# Designing an antibody Fv against Pcc1

The target is transcription factor Pcc1 from the TACK group, possibly a single domain: MNYGARIEINFIDDRYAKLVYASLSPDMNFKYETLAASIMLDGNRVICRIDSEDMSKLKGVLNSLLRLLKVISDLSVV

The starting heavy and light variable domains, each numbered sequentially: VH: EVQLQQSGAELVKPGASVKLSCTASGFDSDFYIMHWVKQRPEQGLEWIGRIFDDPSDAKYDPKFQGKATITADTSSNSAYLQLSSLTSEDTAVYYCSRSEGSNILRYWGQGTLVTVSA VL: DIQMTQSPSSLSASLGGKVTITCKASQDIDNWLAWYQHKPGKGPRLLIHYTDILQPGIPSRFSGSGSGRDYSFSISNLEPEDIATYYCLQYDSPYTFGGGTKLEIK

Predicted structure:
């Protein structure tokens, strides 16, 4: 894979990290042709890795991740 | 077939240190967390700590702070547990375990017996 | 610090029978509970995670249930290979094992 991104998101507490992991996991665990995404839960943090041979596809997955995070953030208003 | 292969049994003296190893083979992913777990004779299991990637990213149960040091070498697919200032309380079987994706301890090594004897 | 109380510490049952093991957490762990089988000379084997989800390859005669602080694990149609020590694990924050249950089959 020619291009990669690693996104580490640190949350205030473990329960919120678990919620975010569960919400992202269906869309951030795949391998398709030359594009792959993986997600991991570690205590209070969620780590995503995206690998691609194509920068355009990498940017697309990254943008989808950020949109999902925005939705999750909006739904989690106390 | 995935496997976590641990180093052989250790017989060591009180006050010494020991370093145990755990080597992964057959796994498709290099995106994982390695854990260490202690089992004293006739006792249950205790989580020691875990490491992800970087030596500065090791985290320990408070009971093992200062006793255990967890390191990793990603080029050899290995994780290590170092135990310092050994006492009879450190006599146990030590397991490595691996998490991928979720934080569940999914895969386990065969265990390494450490015997601390004067 | 989350404490796990596992009961009973040992039990004996007949082939083809059913056994139930329980774990009680000191606080609500929101179903973040797993069950392991452990035999001498081997590493623990994950049977069930997130209260009731069987691992691939684990027979359906193993089951789990519970919520909040109270969790149960059952084995039906007991077979000789089920002789082992069984552990629960809370993995809500960060990890605590139950004290274990030694199962013998008569």
């Amino acid at each position: 894979m020619n291009y990669g991104a690693r996104i580490e998101i640190n949350f205030i507490d473990d329960r919120y990290a678990k919620l975010v992991y569960a919400s992202l996991s269906p869309d951030m665990n795949f391998k398709y042709e030359t594009l792959a995404a993986s997600i991991m839960l570690d205590g209070n943090r969620v780590i995503c890795r995206i690998d691609s041979e194509d920068m355009s596809k990498l940017k697309g997955v990254l943008n989808s991740l950020l949109r999902l995070l925005k939705v999750i953030s909006d739904l989690s208003v106390v | 077939e995935v496997q976590l292969q641990q180093s052989g049994a250790e017989l060591v003296k009180p006050g010494a240190s020991v370093k145990l190893s755990c080597t992964a083979s057959g796994f498709d992913s290099d995106f994982y967390i390695m854990h260490w777990v202690k089992q004293r004779p006739e006792q249950g299991l205790e989580w020691i700590g875990r490491i992800f990637d970087d030596p500065s990213d090791a985290k320990y149960d408070p009971k093992f702070q200062g006793k255990a040091t967890i390191t990793a070498d990603t080029s050899s697919n290995s994780a290590y547990l170092q135990l310092s200032s050994l006492t009879s309380e450190d006599t146990a079987v030590y397991y490595c375990s691996r998490s991928e994706g979720s934080n569940i301890l999914r895969y386990w090594g065969q265990g390494t017996l450490v015997t601390v004897s004067a | 610090d989350i404490q796990m109380t596992q009961s009973p510490s040992s039990l004996s049952a007949s082939l083809g029978g059913k056994v139930t093991i329980t774990c009680k957490a000191s606080q609500d762990i929101d179903n973040w509970l797993a069950w392991y089988q452990h035999k001498p000379g081997k590493g623990p084997r994950l049977l069930i995670h997130y209260t009731d989800i069987l691992q691939p390859g684990i027979p359906s005669r193993f089951s789990g249930s519970g919520s909040g602080r109270d969790y149960s694990f059952s084995i039906s149609n007991l077979e000789p290979e089920d002789i082992a020590t069984y552990y629960c694990l809370q993995y809500d924050s960060p990890y605590t094992f139950g004290g274990g249950t030694k199962l013998e089959i008569k």

All structures and binding effects described here are predicted by computation rather than measured in a laboratory.

## 1. Heavy S102D

Problem: The starting design cannot be placed reliably on the target, so heavy S102, in CDR-H3, has no known contacts. Could heavy S102D cost the binder some of its grip?

Solution: No, the predicted grip tightens. Heavy D102 only grazes target Y21, which hardly explains the gain. This candidate becomes the incumbent, the design that receives the next mutations.

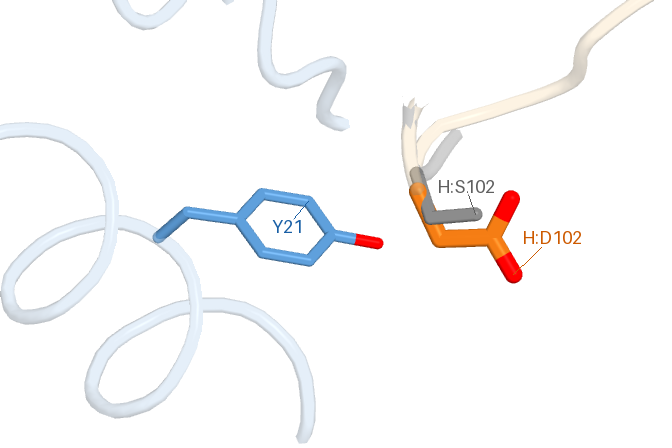
Heavy S102D near target Y21, with the old side chain gray, the new one orange and the target blue. These views use one predicted model apiece and draw its polar contacts as dashes; some don't hold up in repeat predictions, and the text doesn't count them.

## 2. Heavy R50W and G101V

Problem: Heavy R50, in CDR-H2, forms a salt bridge with target D42 near the like-charged target R45. The backbone of heavy G101, in CDR-H3, hydrogen-bonds to target Y21 and the backbone of target L41. By your best estimate, do R50W and G101V strengthen, weaken or preserve binding?

Solution: They weaken it greatly, by this prediction, and the incumbent stays. No reliable pose emerges. Tryptophan cannot keep the salt bridge, and valine may crowd the backbone pairing, so either could be responsible.

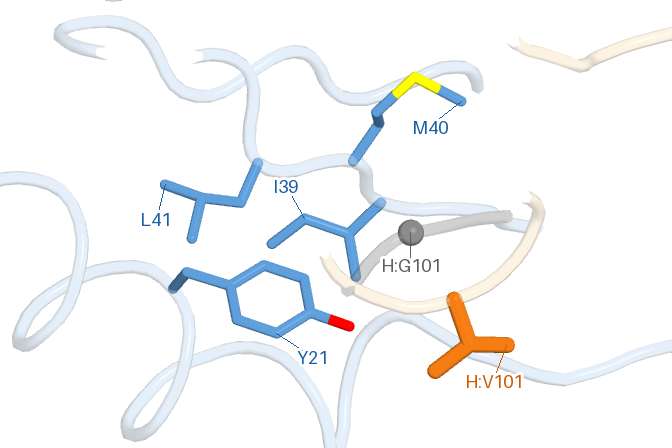
Heavy G101V, laid onto the earlier pose, with target Y21, I39, M40 and L41.

## 3. Heavy I33L and F52L

Problem: Heavy I33, in CDR-H1, rests against target M40 and D42, and heavy F52, in CDR-H2, against target R6, M40 and I47. Might a candidate with I33L and F52L be expected to bind more poorly?

Solution: No; it is predicted to bind better, and both mutations are kept. Heavy L33 has the same partners, while heavy L52 packs against target R6 alone. A repulsion between heavy D57 and target D42 disappears, which may help. However, heavy G101 loses its bond to target Y21, and light D30 its salt bridge to target R15, so the contacts offer no clear explanation.

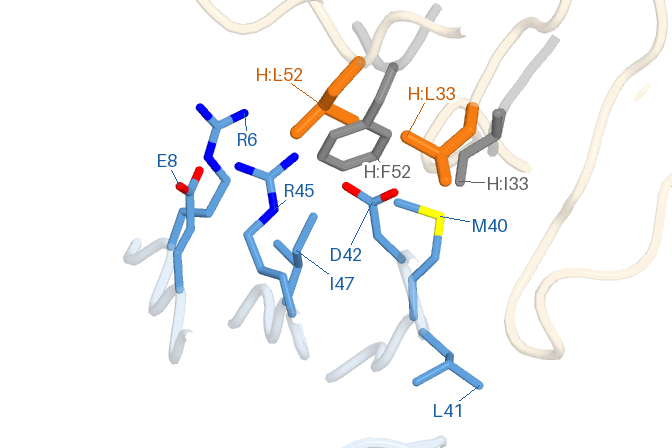
Heavy F52L and I33L with target R6, M40, D42 and I47.

## 4. Heavy L33G and D57K

Problem: Heavy L33 lies against target M40 and D42. Heavy D57, in CDR-H2, pairs with target R45 but sits near the acidic target E8. Could L33G with D57K cost the binder some grip?

Solution: Yes, the modelled grip loosens sharply, and both are discarded. Heavy G33 merely brushes target M40, and heavy K57 finds no stable partner. Heavy N103 also leaves target L41, and light S93 loses its hydrogen bond to target D14. Giving up both packing and a salt bridge probably outweighs any relief from repulsion.

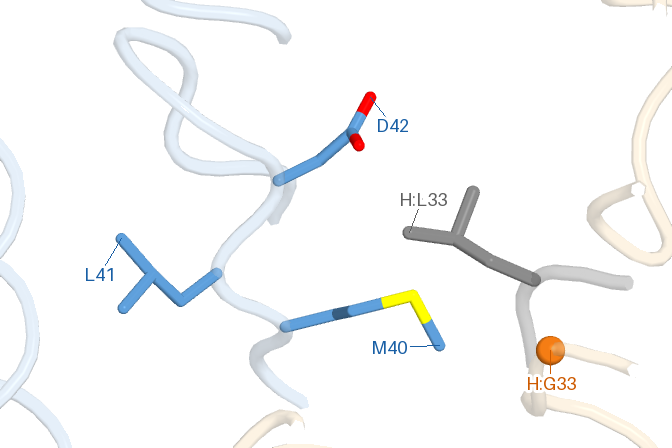
Heavy L33G with target M40, L41 and D42.

## 5. Heavy F31D and light W32L

Problem: Heavy F31, in CDR-H1, covers target strand residues S38, I39, M40, I47 and R49. Light W32, in CDR-L1, leans on target helix residue K18. Would you estimate that heavy F31D with light W32L strengthens, weakens or preserves binding?

Solution: It weakens predicted binding, so the incumbent stays. In an altered pose, heavy D31 forms salt bridges with target R6 and R49, and light L32 meets target Y21 and A22. The new charge pairs seem a poor trade for the aromatic packing.

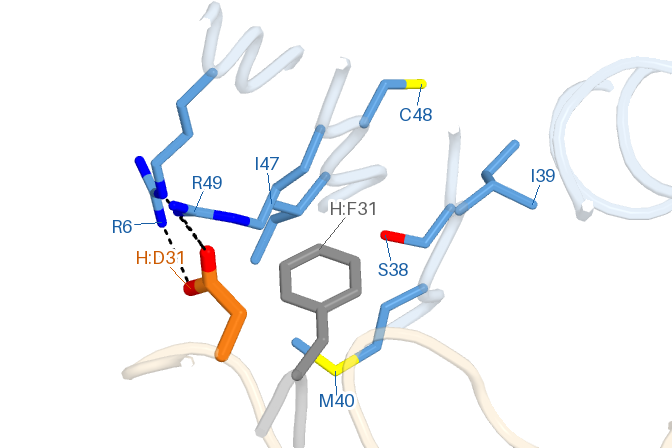
Heavy F31D with target R6, M40, I47 and R49.

## 6. Heavy N103S and R106E

Problem: In CDR-H3, heavy N103 packs against target L41, while heavy R106 has no lasting target contact. Might N103S with R106E be expected to give poorer binding?

Solution: No; better binding is expected, and this candidate becomes the incumbent. Heavy S103 only skims target L41 and heavy E106 remains unengaged, but light W32 now reaches target L41. The smaller serine may make room for that ring, although an indirect effect of the charge reversal cannot be excluded.

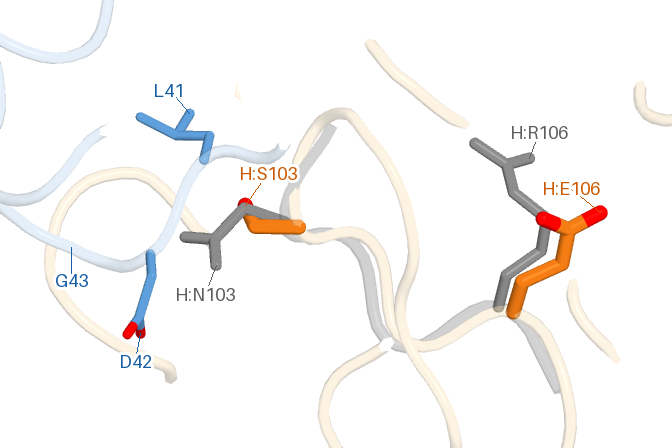
Heavy N103S and R106E with target L41, D42 and G43.

## 7. Heavy D30I and G101D

Problem: Heavy D30, in CDR-H1, forms a salt bridge with target R49, and heavy G101 bonds backbone to backbone with target L41. Could D30I with G101D cost some grip?

Solution: Yes, the predicted grip loosens greatly, and neither is kept. Heavy I30 contacts target R49 and D51, its backbone bonding to target S38 and R49. The heavy D101 backbone bonds to target Y21 instead of L41, and heavy L33 and R50 stop packing against target D42. Contacts gained elsewhere, including a salt bridge from heavy D53 to target R49, apparently cannot offset these losses.

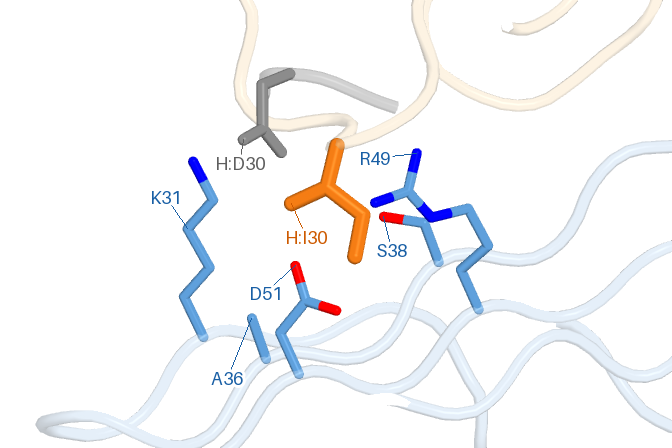
Heavy D30I, with the old binder laid onto the new pose, near target S38, R49 and D51.

## 8. Heavy F31L and D102P

Problem: Heavy F31 spans its strand patch, while heavy D102 rests on target Y21 and bonds to it through the backbone. What is your best estimate: do F31L and D102P strengthen, weaken or preserve binding?

Solution: They weaken it, by this computation, and the incumbent stays. Heavy L31 keeps the patch except for target R49. Heavy P102 still touches target Y21 but loses the hydrogen bond, plausibly because proline lacks a backbone NH. Either loss could matter.

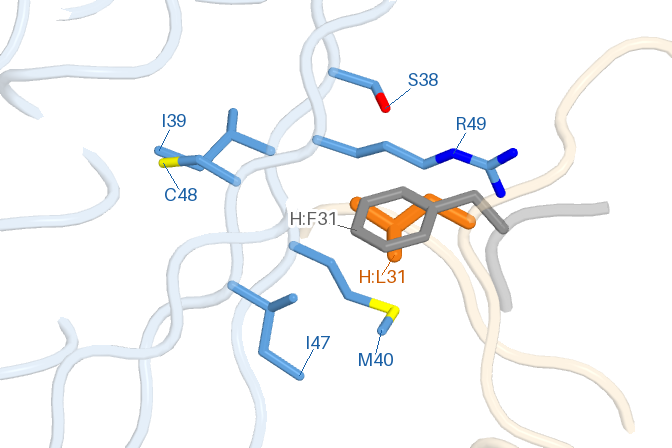
Heavy F31L with target S38, I39, M40, I47 and R49.

## 9. Light D30H

Problem: Light D30, in CDR-L1, lies against target R15. Might the D30H candidate be expected to bind more poorly?

Solution: No; predicted binding is similar, and the incumbent is retained. Light H30 keeps the packing and adds a hydrogen bond to target R15, while light D28 loses its own. The changes may simply cancel.

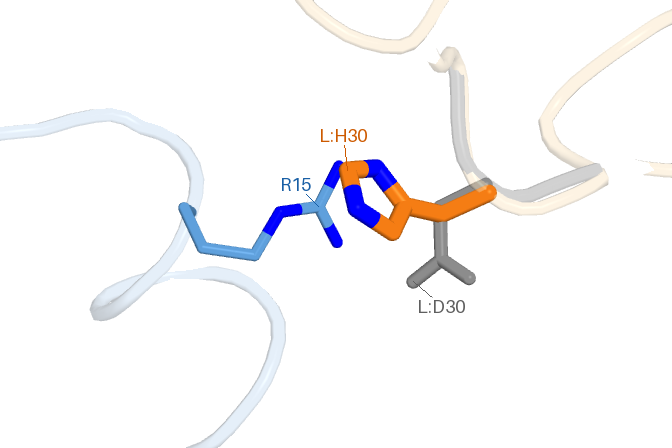
Light D30H beside target R15.

## 10. Light D28Y and W32Q

Problem: In CDR-L1, the light D28 backbone bonds to target R15, and light W32 touches target K18 and L41. Could D28Y with W32Q cost the binder some grip?

Solution: Yes, the computed grip loosens, and both are dropped. Light Y28 preserves the backbone bond, but light Q32 reaches only target K18. Lost hydrophobic contact with target L41 is the likelier cause, though neither mutation is tested alone.

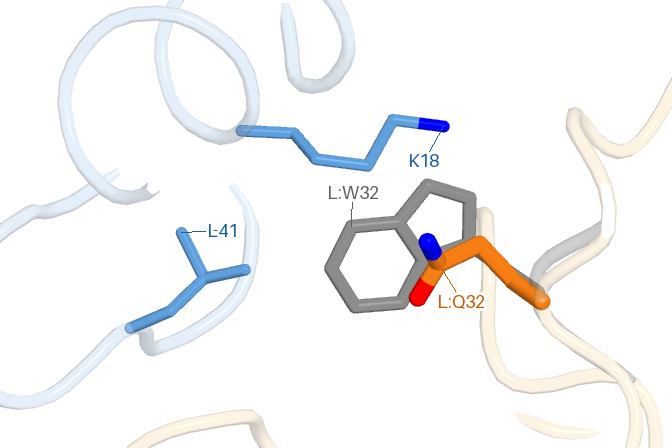
Light W32Q with target K18 and L41.

## 11. Heavy L33I and L52G

Problem: Heavy L33 sits against target M40 and D42, while heavy L52 now only brushes target R6, E8, M40 and I47. Would you estimate that L33I with L52G strengthens, weakens or preserves binding?

Solution: It weakens binding, by this prediction, and the incumbent stays. Heavy I33 keeps both partners, heavy G52 has no persistent contact, and heavy R50 no longer packs against target D42. Leucine at heavy 52 may support its neighbours, or isoleucine's different branching may disturb them.

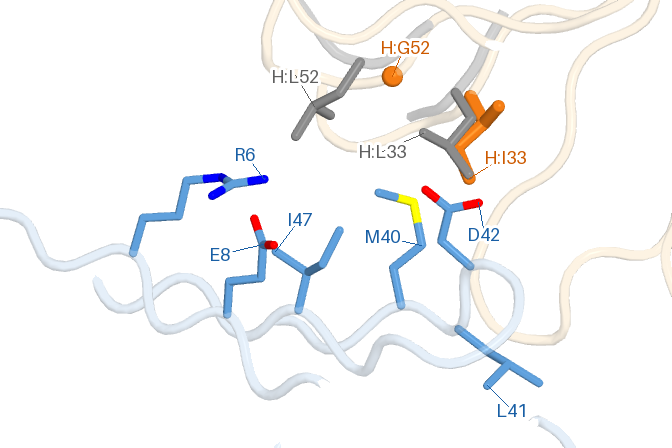
Heavy L33I and L52G with target R6, E8, M40, D42 and I47.

## 12. Heavy Y32H and R50Y

Problem: Heavy Y32, in CDR-H1, grazes target M40. Heavy R50 both packs and pairs charges with target D42. Might Y32H with R50Y be expected to give poorer binding?

Solution: Yes, far poorer binding is expected, and neither is kept. Heavy H32 still grazes target M40, and heavy Y50 stays against target D42 with a hydrogen bond replacing the salt bridge. Contacts of heavy L33, light W32 and light S93 with target D42, L41 and D14, respectively, disappear. The missing charge is the leading suspect, consistent with candidate 2.

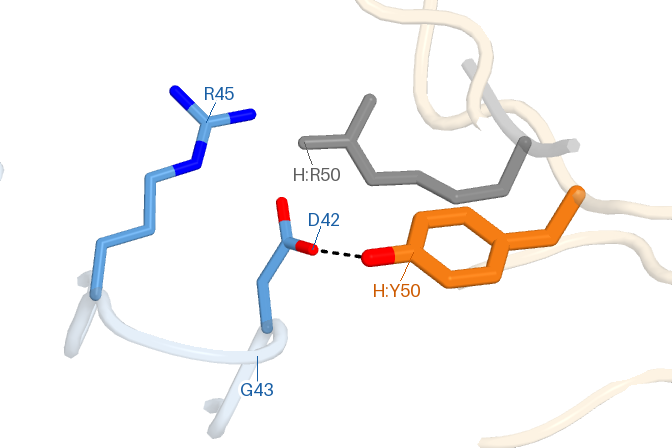
Heavy R50Y with target D42, G43 and R45.

## 13. Light Y91M

Problem: Light Y91, in CDR-L3, scarcely reaches target K18. Could Y91M cost the binder some grip?

Solution: No, the predicted grip stays about as before, and the incumbent remains. The light M91 backbone bonds to target K18, and heavy S103 bonds to the target L41 backbone. Light D92, however, loses its salt bridge with target K18, perhaps balancing those gains.

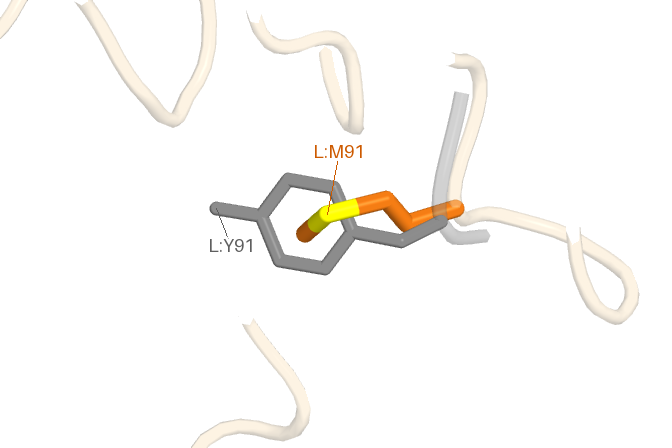
Light Y91M, with no target residue close enough to draw.

## 14. Heavy S103I

Problem: Heavy S103 makes only glancing contact with target L41. By your best estimate, does S103I strengthen, weaken or preserve binding?

Solution: It weakens modelled binding and is discarded. Heavy I103 makes no consistent target contact. Heavy D102 now meets target L41, but light W32 loses that contact, and light S93 loses target D14. The bulkier, branched side chain probably unsettles the light chain's fit.

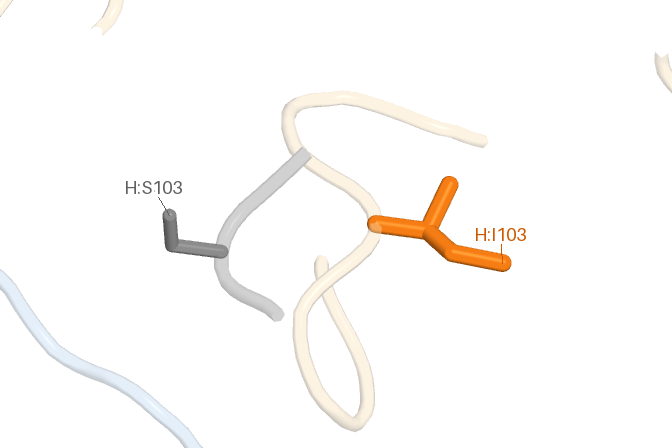
Heavy S103I, with the old binder laid onto the new pose and no target residue close enough to draw.

## 15. Heavy G101S and S103N

Problem: Heavy G101 pairs its backbone with that of target L41, which heavy S103 skims. Might G101S with S103N be expected to give poorer binding?

Solution: Yes, much poorer binding is expected, and the incumbent stays. Heavy S101 keeps the pairing and adds hydrogen bonds to target Y21, while heavy N103 packs against target L41. Yet heavy D102 loses its hold on target Y21, suggesting that the new serine displaces it. Restoring asparagine may also undo some of candidate 6's gain.

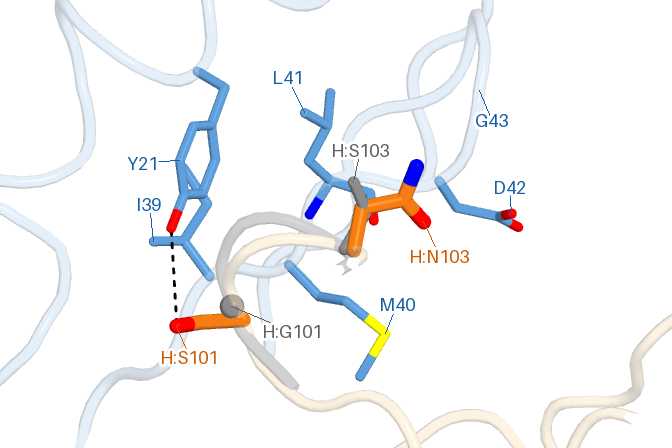
Heavy G101S and S103N with target Y21, M40, L41 and D42.

## What this target wants from a binder

Candidate 6 is the best overall, predicted to bind far better than the start and with a confidently modelled interface. It carries heavy I33L, F52L, S102D, N103S and R106E.

Its sequence: VH: EVQLQQSGAELVKPGASVKLSCTASGFDSDFYLMHWVKQRPEQGLEWIGRILDDPSDAKYDPKFQGKATITADTSSNSAYLQLSSLTSEDTAVYYCSRSEGDSILEYWGQGTLVTVSA VL: DIQMTQSPSSLSASLGGKVTITCKASQDIDNWLAWYQHKPGKGPRLLIHYTDILQPGIPSRFSGSGSGRDYSFSISNLEPEDIATYYCLQYDSPYTFGGGTKLEIK

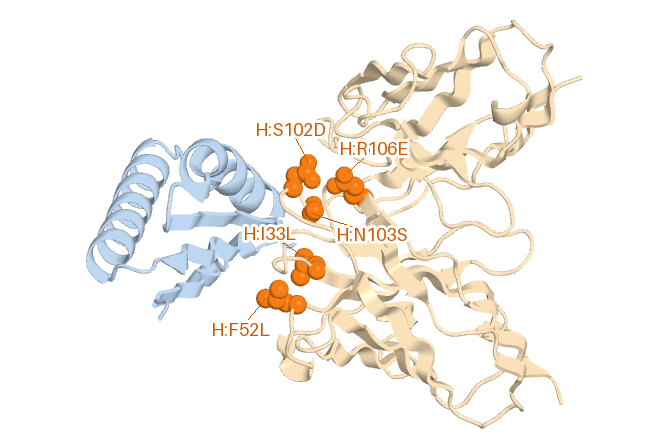
The final complex, with the target pale blue, the binder pale orange and side chains that differ from the start as orange spheres.

On the target's strands, the predictions favor aromatic heavy F31 over target M40 and I47, with leucines at heavy 33 and 52. Complementary charges surround this patch: heavy R50 meets target D42, while heavy D30, D53 and D57 meet target R49, R6 and R45, respectively.

In CDR-H3, they favor glycine at heavy 101 for backbone pairing with target L41, aspartate at heavy 102 against target Y21, and a small serine at heavy 103. They also favor the large ring of light W32 across target K18 and L41. Light D92 pairs with target R15 and K18, and light S93 hydrogen-bonds to target D14. Light 30 tolerates histidine, and light 91 methionine.

The predictions argue against enlarging heavy 101 or 103, neutralizing heavy R50, trimming heavy 33 or 52 to glycine, reversing the charge of heavy D57, or removing the rings of heavy F31 and light W32. Apart from heavy S103I, these warnings rest on paired mutations, so each position's share remains an inference.